Researcher: How does a binder cover exposed aromatic and aliphatic side chains while also accommodating the acidic groups beside them? That is the problem at this site on an Immunity protein 40 domain-containing protein from the Rhizobium/Agrobacterium group.

The target sequence is: MQIIWSDKADRILAVGVWLGPERSNWALTKEQVLNAIGELRDADIVILGGDVLSGPDKCFRDTYANWYFEPSTSCIDSDAVLASALKASSYVRNYPDDDAYFVIVTSDA

The starting design, a 90-residue minibinder, is: SLAEKFYSAEEFERKYRVAEEAVEKLRKVGQTDAADFVEMILSMYPAKLSPAAVLVYTLLALKKYLEKADKEGDEEAIKVYEEALKEIRQ

Backbone model:
């Protein structure tokens, strides 16, 4: 499989369900994405946002629920990494459907 | 309510339309490169870009081109960028 974001980001996100070459991303369960958010933070990768899909897998549907993180400056730094991970994890923890899947957009690409 | 913040199909649709209108306005004020780039981002939805990706890439593009317009003193372009950013951020 070709690189989607970066070697490091792809390894972290590939625990999810591959969405095919058009979407070129993975859908992660709540447990998987919360772990992935921590690993992306520890890897110094900004999480620019994410989208929510409803399942089941193999029949994902867009919910159009999403979040994004807008850096306060044009410069990506360690404050942006931490803030983006906090926003992502807060959104995921508060999402009302525990069976939803989450698709991450990273700054690595 | 708090639950309504997580169901943003209407919010996404509004922001997508703001970006489309910004492309039109940017062409009218001679910001052709910016208009082409944002239009390309919008055209990748829904097949290649998700709602979150479209919104954040559009915001980053508008911010970058606003910086260029500001350095060049293009006041008419600056107003278009600032209005679009404000409305997408709402």
């Amino acid at each position: 499989m070709q690189i989607i974001w970066s070697d490091k980001a792809d390894r972290i996100l590939a625990v999810g369900v591959w969405l095919g070459p058009e979407r070129s991303n993975w859908a992660l369960t709540k447990e998987q994405v919360l772990n992935a958010i921590g690993e992306l933070r520890d890897a110094d990768i900004v999480i620019l946002g994410g989208d929510v899909l409803s399942g089941p897998d193999k029949c994902f549907r867009d919910t159009y629920a999403n979040w994004y993180f807008e850096p306060s400056t044009s410069c990506i730094d360690s404050d942006a990494v931490l803030a983006s991970a906090l926003k992502a994890s807060s959104y995921v923890r508060n999402y009302p459907d525990d069976d939803a899947y989450f698709v991450i957009v990273t700054s690595d690409a | 309510s708090l639950a309504e913040k997580f169901y943003s199909a209407e919010e996404f649709e509004r922001k997508y339309r703001v970006a489309e209108e910004a492309v039109e306005k940017l062409r009218k004020v001679g910001q052709t490169d910016a208009a082409d780039f944002v239009e390309m981002i919008l055209s990748m939805y829904p097949a290649k870009l998700s709602p979150a990706a479209v919104l954040v890439y559009t915001l980053l593009a508008l911010k970058k081109y606003l910086e260029k317009a500001d350095k060049e003193g293009d006041e008419e372009a600056i107003k278009v960028y600032e209005e679009a950013l404000k409305e997408i951020r709402q």

Modeller: All structures and binding effects here are computed, not measured. The binder lays its fourth helix across target strands carrying Leu48, Asp51, Tyr68 and Val105, with target Tyr64 and Glu70 in neighbouring loops.

Researcher: The first step combines Lys48Asn and Ala53Ile. The binder's loop residue Lys48 grazes target Glu22, and Ala53, in helix 4, rests on target Val105. Is predicted binding better, worse or the same?

Modeller: Worse, so the start remains the working design. The variant cannot be placed reliably on the target. Isoleucine may be too bulky against Val105, but the two changes cannot be judged separately.

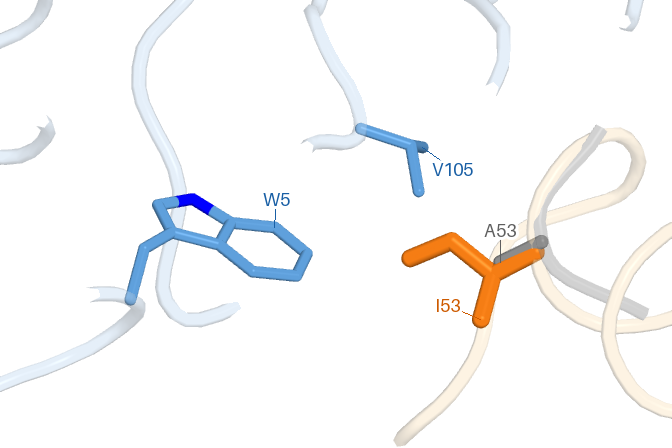
Ala53Ile near target Trp5 and Val105, with the old side chain gray, the new one orange and target residues blue. In every panel, a dashed line is a polar contact in that particular model; the discussion ignores those that don't recur across predictions.

Researcher: Pro51Asp replaces a helix 4 proline that lightly brushes target Asp51, Tyr64 and Asn66. What is the expected affinity change?

Modeller: A large decrease, and the proline stays. No dependable bound structure emerges. Plausibly the new carboxylate repels the target's Asp51, and the start of the helix loses proline's rigidity.

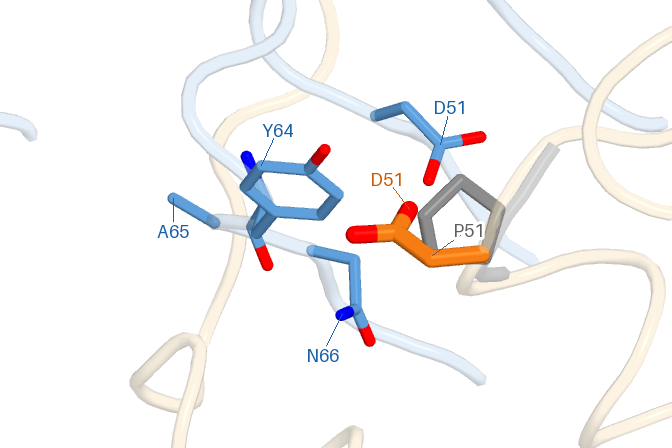
Pro51Asp laid onto the earlier design's pose, with target Asp51, Tyr64, Ala65 and Asn66.

Researcher: Binder Ala9, in helix 2, sits against target Tyr64. Is modelled binding preserved, improved or reduced following Ala9Arg?

Modeller: Improved, and Arg9 joins the working design. It still contacts Tyr64, while binder Lys15 loses its hydrogen bond to target Tyr68. Arginine's long chain and flat, charged tip may cover the aromatic ring better than a methyl group can.

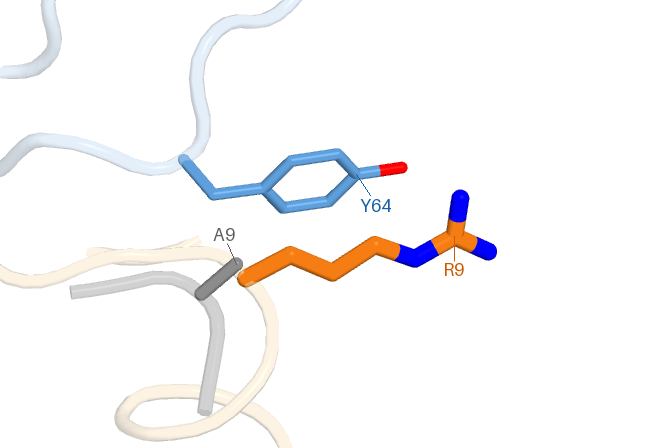
Ala9Arg beside target Tyr64.

Researcher: Next come Phe6Tyr and Leu55Thr. In helix 1, Phe6 lies against target Tyr91, Asn94, Tyr95 and Pro96, with a backbone hydrogen bond to Tyr91. In helix 4, Leu55 meets target Tyr68. Is the pair predicted to bind better, worse or the same?

Modeller: Far better, and both are carried forward. Thr55 stays against Tyr68, Tyr6 has no persistent partner, and binder Ala47 now meets target Glu22. These contacts do not explain so large a gain, and neither change can take sole credit.

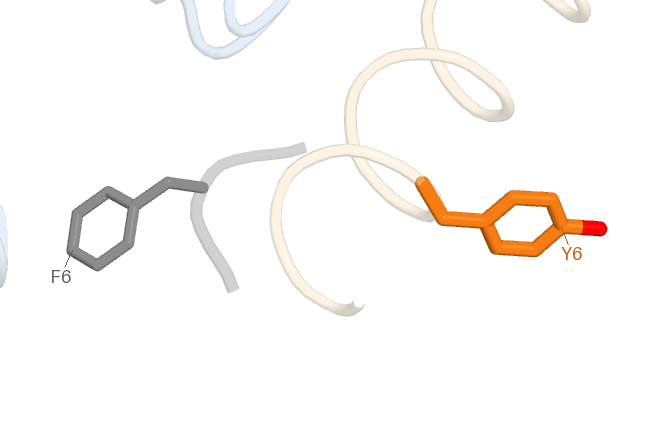
Phe6Tyr with the old binder laid onto the new pose and no target residue close enough to draw.

Researcher: Arg89, in the binder's fifth helix, forms a salt bridge with target Glu70. What is Arg89Leu expected to do to affinity?

Modeller: Lower it sharply, so Arg89 stays. Leucine touches target Tyr68 and Glu70, but the bridge goes, as does binder Ala47's contact with target Glu22. Nonpolar contact apparently cannot replace this charge pairing.

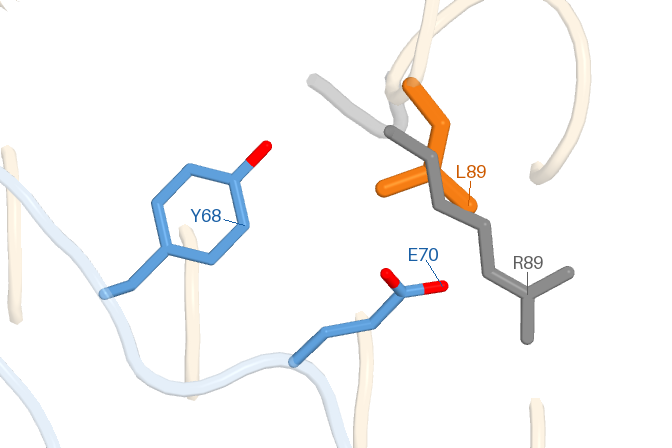
Arg89Leu with target Tyr68 and Glu70.

Researcher: Binder Leu59, in helix 4, leans on target Tyr68. Does Leu59His preserve, improve or reduce predicted binding?

Modeller: It greatly reduces it and is dropped. Histidine contacts target Tyr68 and Glu70. Binder Lys63 loses its salt bridge to Glu70 and meets target Thr73, binder Glu67 hydrogen-bonds to target Ser74, and binder Ala47 leaves target Glu22. A polar ring probably suits Tyr68 less well and unsettles the nearby charges.

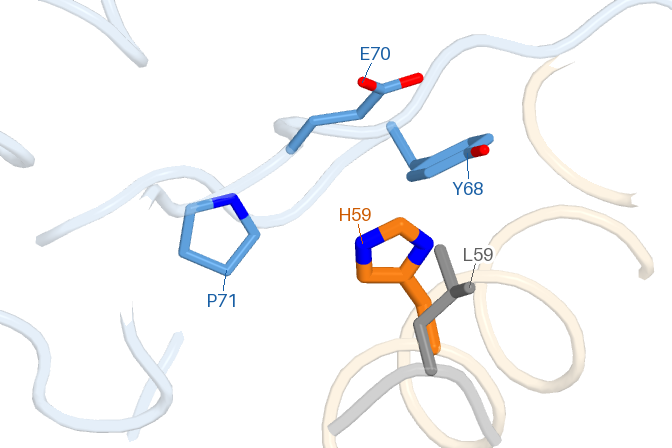
Leu59His with target Tyr68, Glu70 and Pro71.

Researcher: Ala52, in helix 4, nestles against target Gly50 and Asn66 and makes a backbone hydrogen bond to target Asp51. How does Ala52Lys compare with the working design?

Modeller: Its computed binding is far worse, so alanine remains. The binder sits differently, with Lys52 against target Ile4 and Trp5. The likely cause is that a long side chain cannot fit where the helix approaches the strand so closely.

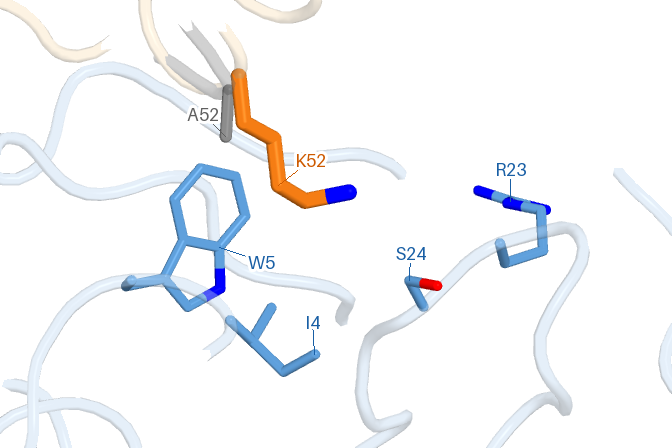
Ala52Lys with the old binder laid onto the new pose, showing target Ile4, Trp5, Arg23 and Ser24.

Researcher: Ala47Lys and Leu59Lys come together. The loop alanine contacts target Glu22, and the leucine target Tyr68. What affinity change is expected?

Modeller: A large decrease, and neither is kept. Lys47 only skims target Glu22 and Arg23. Lys59 lies against target Tyr68 and Glu70, hydrogen-bonding to the first and forming a salt bridge with the second. Meanwhile binder Arg89 loses its own bridge to Glu70, and binder Lys63 its hydrogen bond to target Pro71. Lys59 may displace more useful interactions, though Lys47 could share the blame.

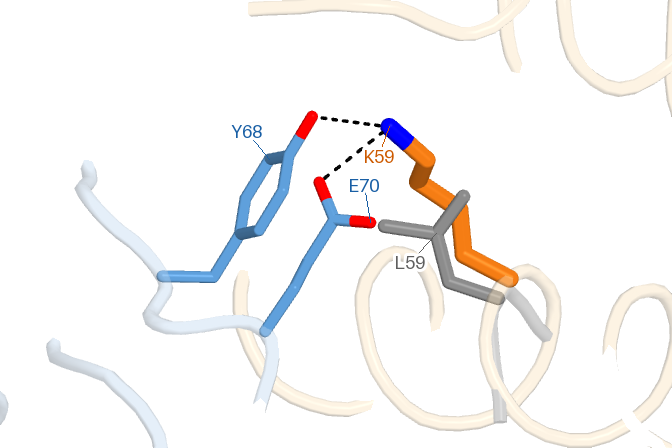
Leu59Lys with target Tyr68 and Glu70.

Researcher: Binder Lys15, in helix 2, now has only glancing contact with target Tyr68. Is modelled binding preserved, improved or reduced after Lys15Phe?

Modeller: Greatly reduced, so lysine stays. Phenylalanine finds no lasting partner on the target, and binder Ala47 parts from target Glu22. The contacts leave the size of this loss unexplained.

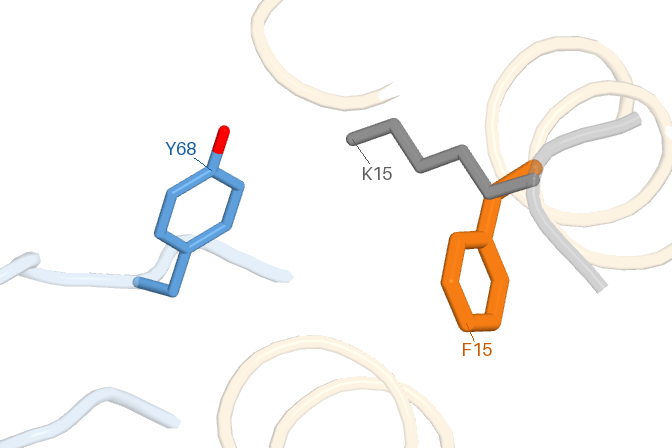
Lys15Phe near target Tyr68.

Researcher: This step pairs Ser8Arg, at a loop position touching target Tyr64, with Tyr57Glu, where helix 4 covers target Val105. Is the prediction better, worse or the same?

Modeller: Far worse, and both are set aside. The bound arrangement is uncertain. Putting a carboxylate against nonpolar valine is probably costly, but its effect cannot be separated from the arginine's.

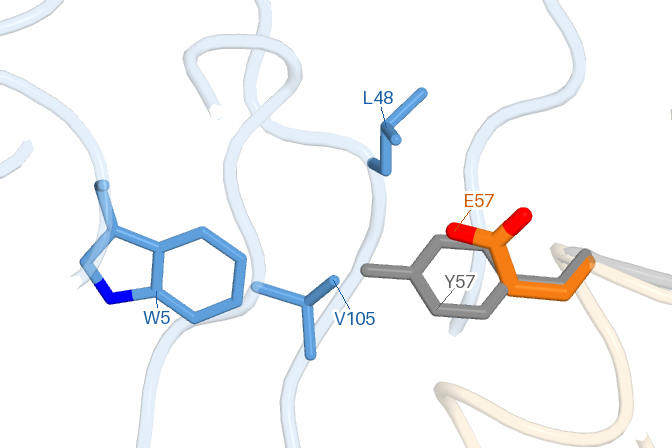
Tyr57Glu laid onto the earlier design's pose, with target Trp5, Leu48 and Val105.

Researcher: Binder Leu60, in helix 4, just reaches target Pro71. How is affinity expected to move with Leu60Lys?

Modeller: It decreases, so leucine is retained. Lysine makes only faint contact with target Leu48. Binder Leu59 gains contact with target Glu70, while binder Ala47 loses target Glu22. A charge may be unwelcome among these nonpolar neighbours.

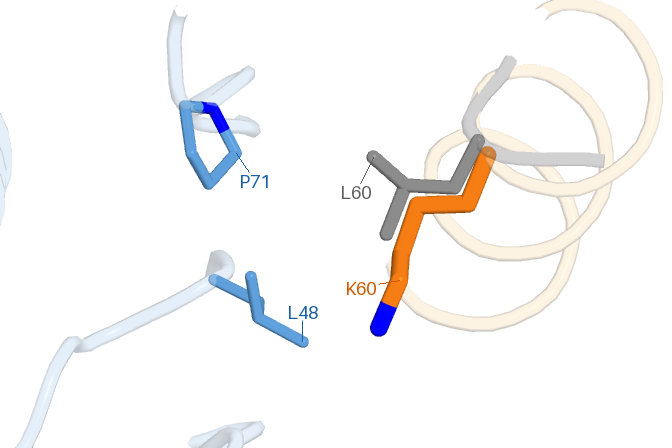
Leu60Lys with target Leu48 and Pro71.

Researcher: Consider Lys48Tyr with Lys63Arg. The loop's Lys48 grazes target Glu22. Lys63, in helix 4, lies against target Glu70 in a salt bridge and hydrogen-bonds to the backbone of target Pro71. Is predicted binding preserved, improved or reduced?

Modeller: Roughly preserved, and the working design is unchanged. Tyr48 settles against Glu22 as binder Ala47 leaves it, and Arg63 keeps both polar interactions. This looks like an even exchange, although opposing effects could cancel.

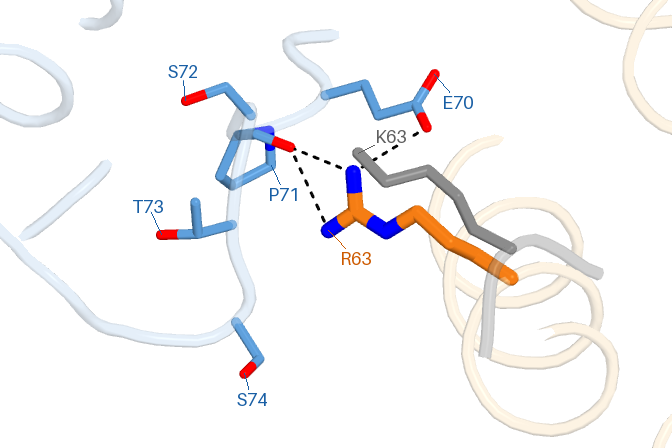
Lys63Arg with target Glu70, Pro71, Ser72, Thr73 and Ser74.

Researcher: Leu59Ile alters the helix 4 leucine on target Tyr68. Is computed binding better, worse or the same?

Modeller: About the same, and Leu59 stays. Isoleucine contacts both Tyr68 and target Glu70. Set beside the histidine and lysine variants, this suggests that aliphatic character matters more here than exact branching.

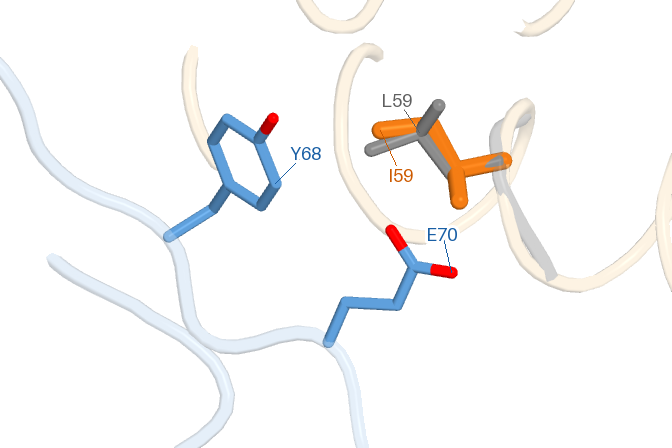
Leu59Ile with target Tyr68 and Glu70.

Researcher: Now Leu59Ile comes with Lys63Glu, replacing the leucine on target Tyr68 and the lysine that engages target Glu70 and Pro71. What is the expected affinity change?

Modeller: None to speak of, and neither is adopted. Ile59 again touches Tyr68 and Glu70, while Glu63 gives up lysine's interactions and puts a like charge near Glu70. Since Leu59Ile alone is neutral, the Lys63 bridge seems dispensable, perhaps because water screens these charges.

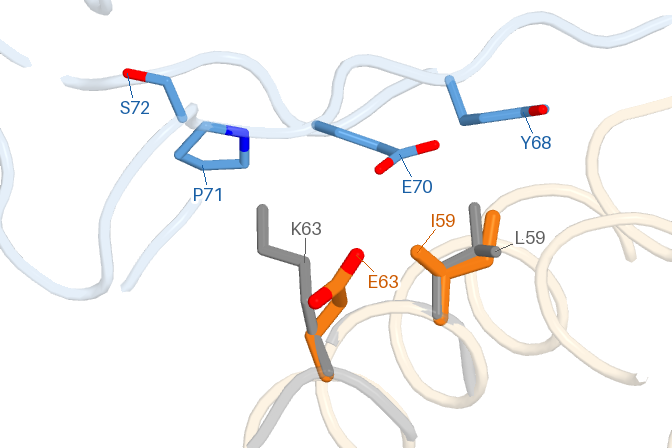
Leu59Ile and Lys63Glu with target Tyr68, Glu70, Pro71 and Ser72.

Researcher: Binder Thr55, in helix 4, rests on target Tyr68. Does Thr55Ile preserve, improve or reduce modelled binding?

Modeller: It reduces it, so threonine stays. Isoleucine still meets Tyr68, but binder Ala47 loses target Glu22. A smaller or more polar side chain may seat the helix better, which would also fit the earlier gain from the pair containing Leu55Thr.

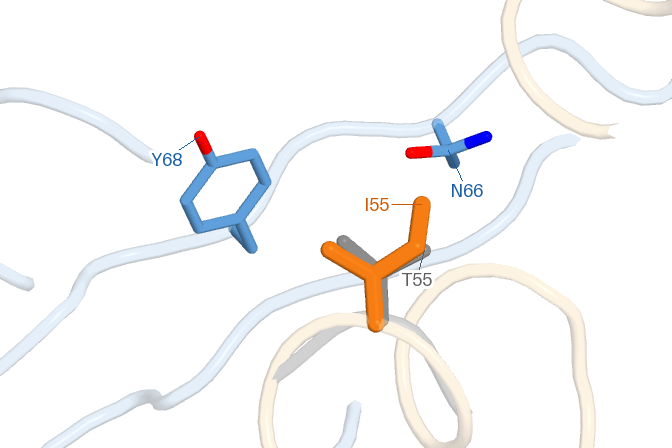
Thr55Ile with target Asn66 and Tyr68.

Researcher: Tyr7Gly removes a side chain from a binder loop, where it makes no consistent target contact. Is predicted binding better, worse or the same?

Modeller: Better, and Gly7 is kept. It only brushes target Tyr64 and Ala65, but the neighbouring binder Tyr6 gains hydrogen bonds: backbone to backbone with target Asn66, from its backbone to target Tyr91, and to the backbone of target Asn94. Binder Ala52 loses contact with Asn66. Glycine's small size and flexibility probably let Tyr6 settle into place.

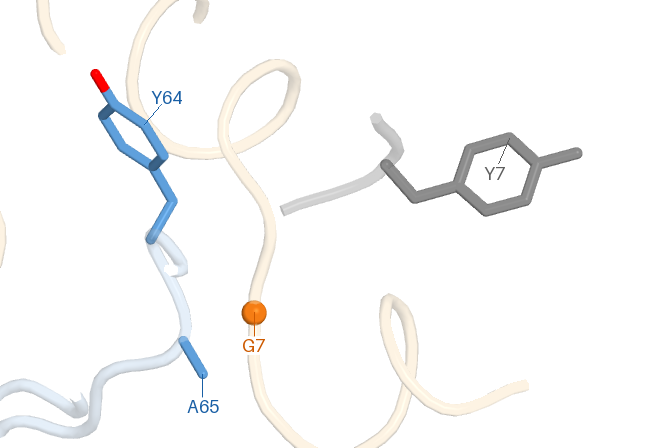
Tyr7Gly with the old binder laid onto the new pose, showing target Tyr64 and Ala65.

Researcher: Which design ranks highest overall?

Modeller: The one carrying Phe6Tyr, Tyr7Gly, Ala9Arg and Leu55Thr. It is predicted to bind far better than the start, and its interface is modelled with confidence.

Its sequence is: SLAEKYGSREEFERKYRVAEEAVEKLRKVGQTDAADFVEMILSMYPAKLSPAAVTVYTLLALKKYLEKADKEGDEEAIKVYEEALKEIRQ

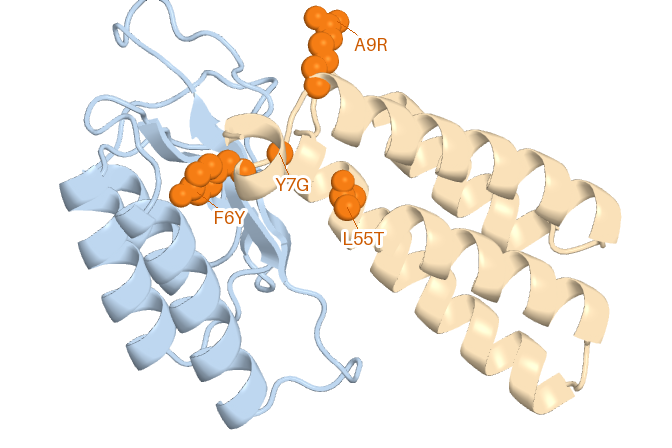
The whole final complex, with the target pale blue, the binder pale orange and side chains that differ from the start as orange spheres.

Researcher: What does this target want from a binder?

Modeller: The predictions favor a close-fitting, mostly nonpolar helix 4. Binder Pro51 meets target Tyr64, a small Ala52 fits against target Gly50, and binder Ser50 and the Ala52 backbone hydrogen-bond to target Asp51. Binder Ala53 and Tyr57 cover target Val105, though each is varied only in a pair, and binder Val56 and Leu60 cover target Leu48. Against target Tyr68, the preference is for compact threonine at binder position 55 and leucine or isoleucine at 59.

Around that core, they favor binder Arg9 on target Tyr64, and glycine at 7 beside a Tyr6 that lies against target Tyr91, Asn94, Tyr95 and Pro96. Binder Arg89 is best left paired with target Glu70, whereas position 63 tolerates even a reversed charge. On the binder, the predictions argue against aspartate at 51, a long side chain at 52, phenylalanine at 15, and polar or charged replacements at 59 and 60, even when these add contacts.